# Substitutions in a minibinder against a thioredoxin domain-containing protein

The target is a thioredoxin domain-containing protein from Bacteroidota.

Target sequence: MKRLAFILLLMVSGFACTQAQTMPETIAPFKILTTKDQNLTPADLPKNKPVVLIYFAPDCPHCQKLIRELKPDMDKLKKFEVVMITFTDIRMVKTFENDYGLDKYPNFILGTEGYTYTVQRYYQLKHTPFVAIYGKNGQLQQYFDKAPEGKDVIAALKKV

Starting binder sequence: MSPEEQFRRVQRFLEQFFRLQRRLFQQQGGQQTEGDRQRNRRQYEQWYRQYRQRYGGDDPEVQRAFRQVMEAQDEPWYQEFLRQ

Computed backbone of the complex, before any changes:
């Protein structure tokens, strides 16, 4: 019984370690069309600034809820470049940006990867929203792949 | 067809298409010449014809996905994606 429990514990630990290492260490090599009608790649992001990548869909209720929950804490996001990426038509992204007043925040960049689905494939996404936090050194600090609440995202941002 | 079902069909198509692209990328040493990309384009076009025949014709969203990926083949950001 003790050896079987040890084997089971190792399998659980191995699974947990695998899960912790399944996400890439660096941001996706994306090209997005922004709401300002400009193409943007990771090379265009501010250097030595931490980044929050949010993969979303404008009509996704959990994505809408996340943004509403983040709005009271925009001051805590100011040190980050926030890159919000979807696959939908740019007109839907512009509408979303305006409806949630995100155009007021210069550190927010919203755009679409279109139908290449490169970012989705890079992170192997099954659900939206997805959140990934990268430090100043460009390394992944934390991610959320199961409809995170705003409070949990804010708590993670404080550790960066 | 529901929007969710269509999204999953495009995602499944791209999964198969990316597997082909990555196989060729790796066989070509992880760095493609222009000649490699020209030969690959012909292979992708033939593969897409077979895909359409196998899965019952033309899905407009799948066709759009195919075209966009074909347009991206020569771009550095996409080559970086294939390298990952």

Every structure and effect on binding described here is a computed prediction, and none has been measured.

1. The first candidate carries E61->A + F81->L, and the modelled interface deteriorates sharply against the reference, the best design so far and for now the starting binder. In the reference, E61 hydrogen-bonds to the target's Y115, while F81 rests against the target's T118, R121 and Y122. Alanine cannot make that bond and leucine lacks the flat ring. The candidate has no reliable placement on the target, and either loss could be responsible.

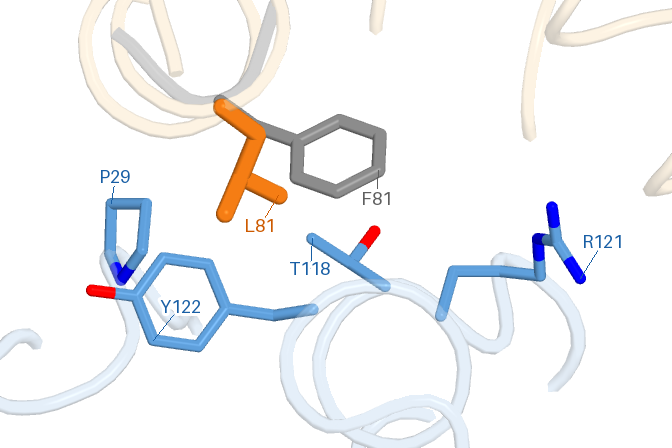
Binder substitution F81->L near target P29, T118, R121 and Y122, overlaid on the earlier pose, with the old side chain gray, the new one orange and target residues blue. Here and below, any dashes link polar atoms that lie close in one sampled model; a bond that most other predictions lack is treated as absent in the text.

2. With L14->F + Y78->A, the modelled interface also deteriorates greatly. The binder's L14, in helix 1, lies against target Y117, and its Y78, in helix 4, only grazes target T118. A larger ring may crowd the first site, or removing the tyrosine may loosen the binder's own fold. The predicted binding mode is too uncertain to tell.

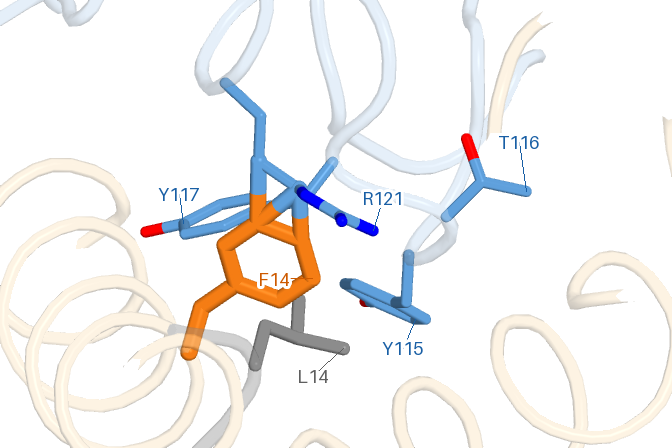
Binder substitution L14->F with target Y115, T116, Y117 and R121.

3. F7->Y + W77->E + Y78->T brings a large deterioration of the modelled interface, with no dependable pose. The reference sets F7 against target F87, Y117 and Q120, and spreads W77 over target F30, K31, T116 and T118. Trading that broad ring for a small, charged glutamate is a plausible cause, though the other two substitutions may share the blame.

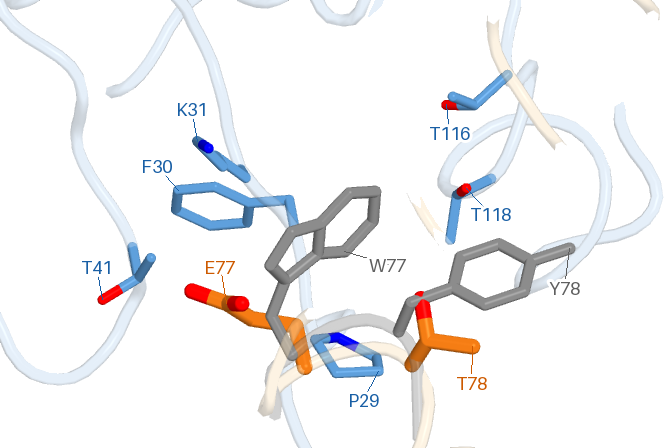
Binder substitutions W77->E + Y78->T, overlaid on the earlier pose, with target P29, F30, K31, T116 and T118.

4. Next comes V10->Y + R64->V, and the modelled interface deteriorates severely. Binder V10 originally touches target Y117, and binder R64 lies along target Y115. Tyrosine needs much more room than valine, while valine has less reach than arginine and suits a helix less well. Without a trustworthy pose, these remain possibilities.

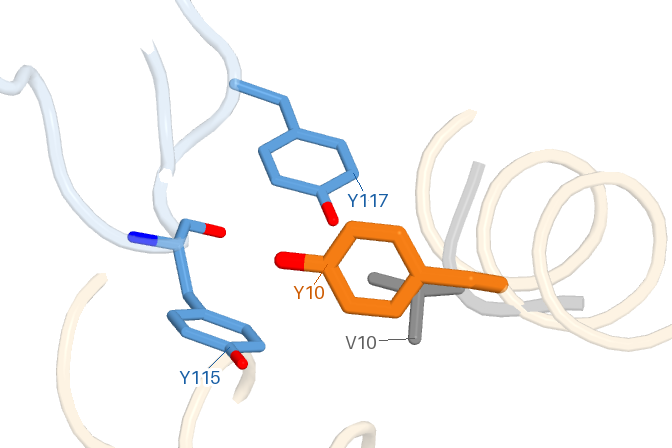
Binder substitution V10->Y, overlaid on the earlier pose, with target Y115 and Y117.

5. Under F7->V + F18->L + Q68->F, the modelled interface deteriorates markedly and the binder's position becomes uncertain. Helix 1 gives up rings that touched target F87, Y117, Q120 and R121. In helix 3, Q68 had hydrogen-bonded to the backbone of target Y115, which a phenylalanine side chain cannot do. The three effects cannot be separated.

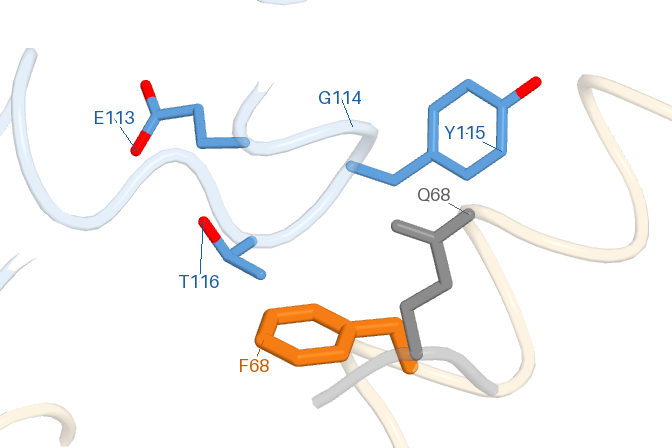
Binder substitution Q68->F with target E113, G114, Y115 and T116.

6. The pair Q11->L + E75->Q makes the modelled interface deteriorate steeply, again leaving no credible placement. Binder Q11 only brushes target Y117, Q120 and L125, but E75, in a binder loop, forms a salt bridge with target K31. Glutamine keeps roughly the shape of glutamate without its charge, so losing the bridge may matter, as may losing the polar group at position 11.

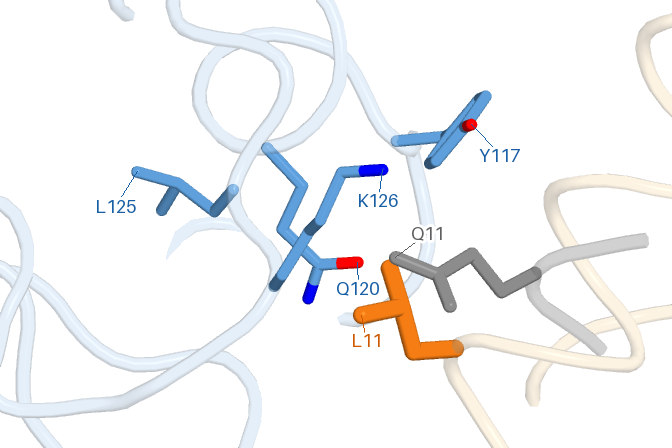
Binder substitution Q11->L with target Y117, Q120, L125 and K126.

7. For E75->R + E80->S, the modelled interface deteriorates heavily. Arginine puts a positive charge where the binder met target K31, and serine shortens a side chain that rested on target P29. The pose is unresolved. Both candidates that remove the acid at position 75 fare badly, which suggests it is useful, although neither changes it alone.

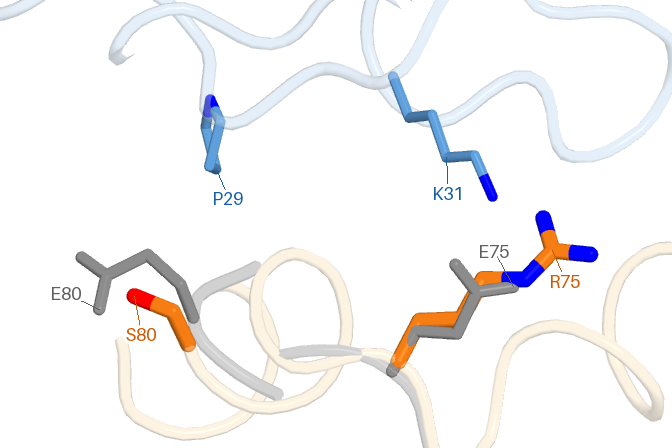
Binder substitutions E75->R + E80->S, overlaid on the earlier pose, with target P29 and K31.

8. With F18->W + V69->L, the modelled interface improves. Binder W18 keeps the contact with target R121 and also reaches target Y117, while binder L69 touches target T116 as valine did. Both side chains are larger and still hydrophobic, so they may fill the interface better, but neither can be credited alone. This candidate becomes the reference.

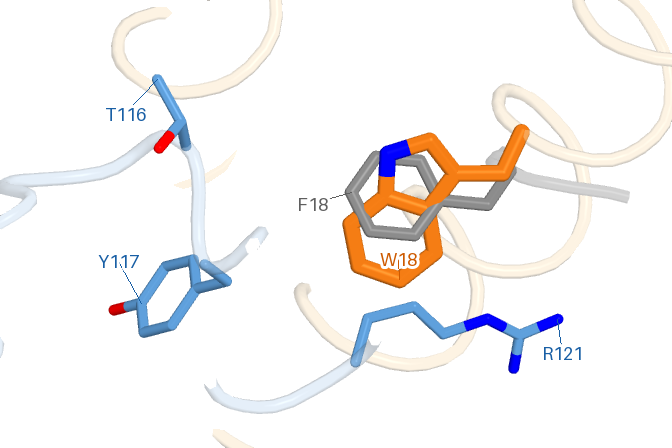
Binder substitution F18->W with target T116, Y117 and R121.

9. L69->N + F81->D + Q84->M causes the modelled interface to deteriorate substantially. Binder N69 trades contact with target T116 for a hydrogen bond to the target's Y115 backbone. Binder D81 forms a salt bridge with target R121 but gives up the ring's contacts with target P29, T118 and Y122. Binder M84 leaves target Y122 and only skims target Q124. The whole binder shifts, its E61 and R64 lose target Y115, and its E4 approaches the like-charged target D59. The new polar bonds apparently cannot make up for the lost packing.

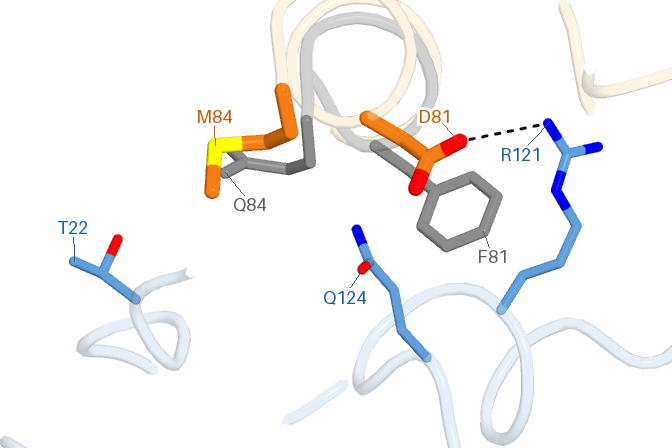
Binder substitutions F81->D + Q84->M, with the old binder overlaid on the new pose, beside target T22, R121 and Q124.

10. On its own, F81->Y makes the modelled interface deteriorate. The tyrosine still meets target P29, T118 and Y122 but no longer target R121. Elsewhere, binder Q84 gains target P29 and binder W77 loses target T116. The only chemical difference is a hydroxyl, so this site seems to prefer a plain, nonpolar ring.

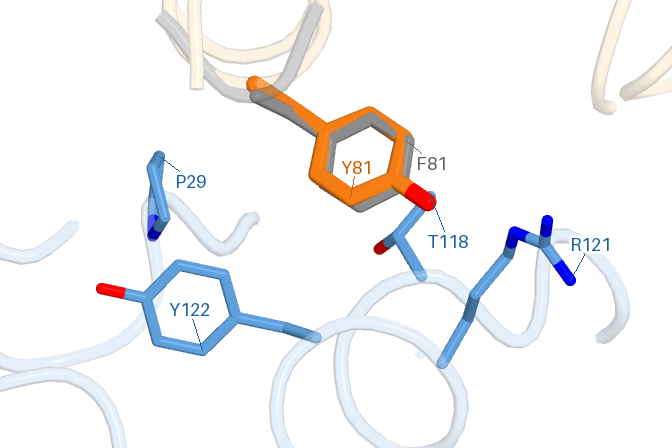
Binder substitution F81->Y with target P29, T118, R121 and Y122.

11. After R64->L, the modelled interface is essentially unchanged. Leucine lies against target Y115 as arginine did, suggesting that this contact depends more on hydrocarbon than on charge. Binder R22 comes near the like-charged target R121, and binder W77 loses target T116, at no evident net cost. The reference keeps R64.

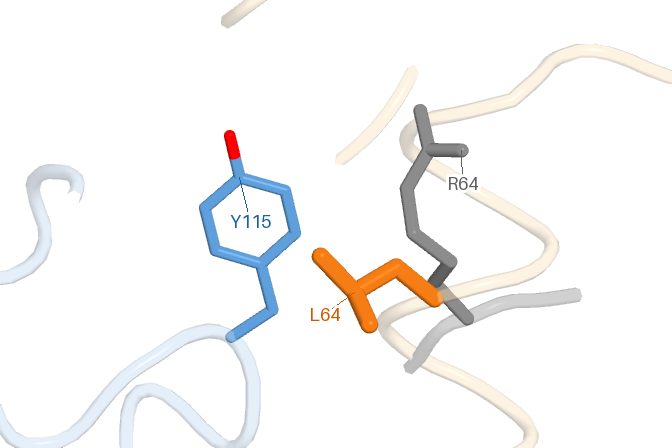
Binder substitution R64->L with target Y115.

12. The single substitution W77->Y improves the modelled interface greatly. Tyrosine keeps target F30 and K31, gives up T116 and T118, and picks up P29. Binder E75 now nestles against target K31, while binder E61 rests less closely on target Y115. The smaller ring may fit better along the target's P29 to K31 loop, though the contacts do not explain so large a gain. Y77 is carried into the new reference.

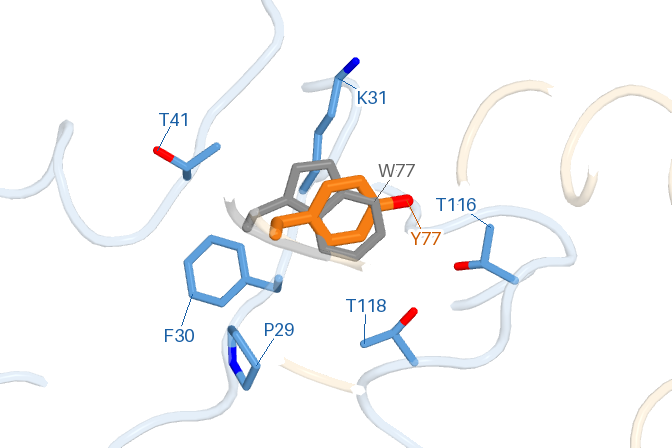
Binder substitution W77->Y with target P29, F30, K31, T116 and T118.

13. W18->F + G57->D + Y77->W leaves the modelled interface about level with the reference. Binder F18 touches target Y117 and R121 just as tryptophan did, and position 57 makes no lasting target contact with either side chain. Binder W77 leaves target P29 and regains T116 and T118. Target Y115 gains binder L14 but loses R64, and binder E75 sits less snugly on target K31. Restoring tryptophan might be expected to cost more, so either the other substitutions compensate or tyrosine's advantage depends on context. The reference stands.

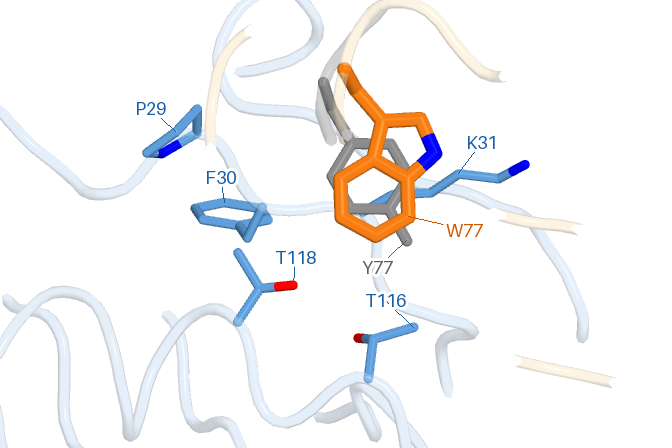
Binder substitution Y77->W with target P29, F30, K31, T116 and T118.

14. With V10->R + W18->F + Q21->E, all in helix 1, the modelled interface improves. Binder R10 lies against target Y115, as V10 does in the reference, and F18 preserves the contacts with target Y117 and R121. Binder Q21 had hardly reached target R121, whereas E21 forms a salt bridge with it. That bridge, added without sacrificing a ring, is a likely contributor but is not tested alone. All three substitutions pass into the reference.

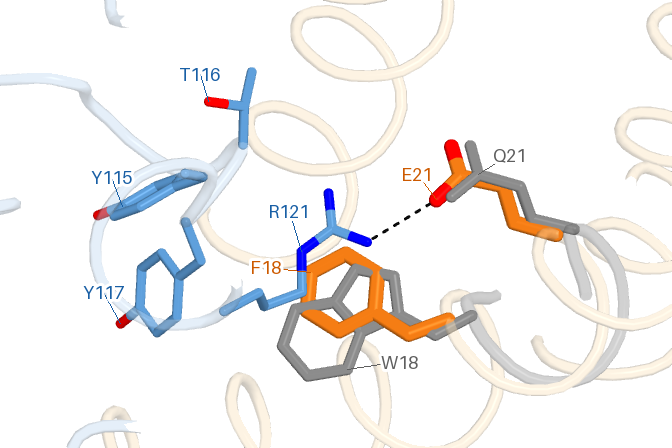
Binder substitutions W18->F + Q21->E with target Y115, T116, Y117 and R121.

15. R10->M + Y77->M produces a drastic deterioration of the modelled interface, and no convincing pose emerges. In the reference, R10 touches target Y115, and Y77 covers target F30, K31 and T118. Methionine is flexible and offers no flat face. Together with candidate 3, this suggests that position 77 needs an aromatic ring, though both candidates carry other substitutions.

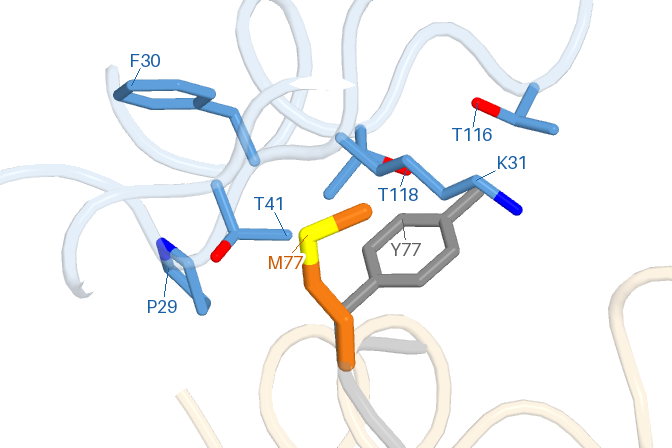
Binder substitution Y77->M, overlaid on the earlier pose, with target P29, F30, K31, T116 and T118.

16. With Q68->M + L69->I, the modelled interface deteriorates. Binder M68 still touches target Y115 but cannot hydrogen-bond to its backbone, while I69 keeps the contact with target T116. Nearby, binder R10 moves from target Y115 to Y117, and binder Q11 loses its contact and hydrogen bond with Y117. Binder L14 and A65 gain target R121 and Y117, respectively. The lost hydrogen bonds may explain the decline, but isoleucine's branched shape could also contribute.

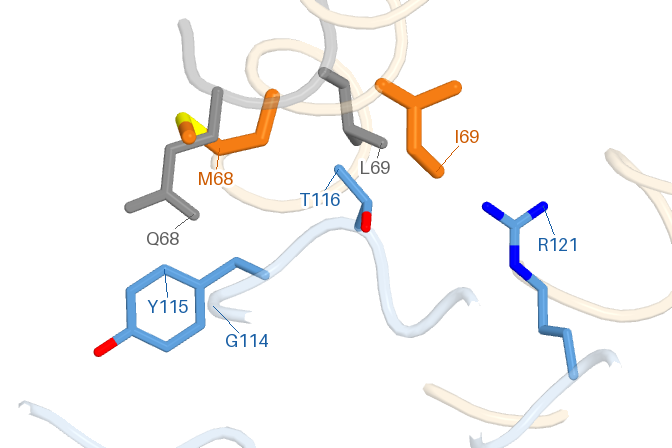
Binder substitutions Q68->M + L69->I with target G114, Y115, T116 and R121.

The best design overall is candidate 14, which differs from the start by V10->R + Q21->E + V69->L + W77->Y. Its modelled interface is greatly improved and is predicted with confidence.

Final binder sequence: MSPEEQFRRRQRFLEQFFRLERRLFQQQGGQQTEGDRQRNRRQYEQWYRQYRQRYGGDDPEVQRAFRQLMEAQDEPYYQEFLRQ

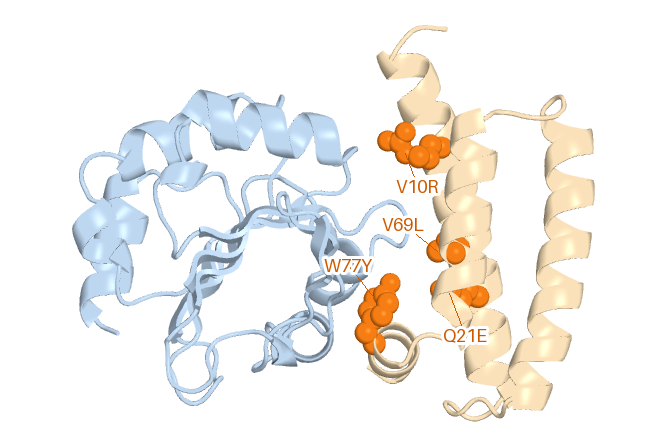
The whole final complex, with the target pale blue, the binder pale orange and side chains that differ from the start as orange spheres.

The predictions favor a binder that covers the target's Y115 to Y122 stretch and its P29 to K31 loop with rings and hydrocarbon, supported by well-placed polar groups. In helix 4, they favor an aromatic residue at 77, with tyrosine in the best design, against target F30 and K31, and phenylalanine at 81 against target T118, R121 and Y122. Binder Y78 also touches target T116 and hydrogen-bonds to R121. In helix 1, L14 and a phenylalanine or tryptophan at 18 cover target Y117, to which binder Q11 hydrogen-bonds.

Around target Y115 and T116, the favored design has hydrogen bonds from E61 and Q68, arginine at 10 and leucine at 69, while position 64 accepts arginine or leucine. Acids at binder positions 21 and 75 pair with target R121 and K31. The predictions argue against adding a hydroxyl at 81. Less certainly, since those substitutions came in groups, they argue against removing the rings at 77 or 81, the acid at 75 or the hydrogen-bonding side chain at 68.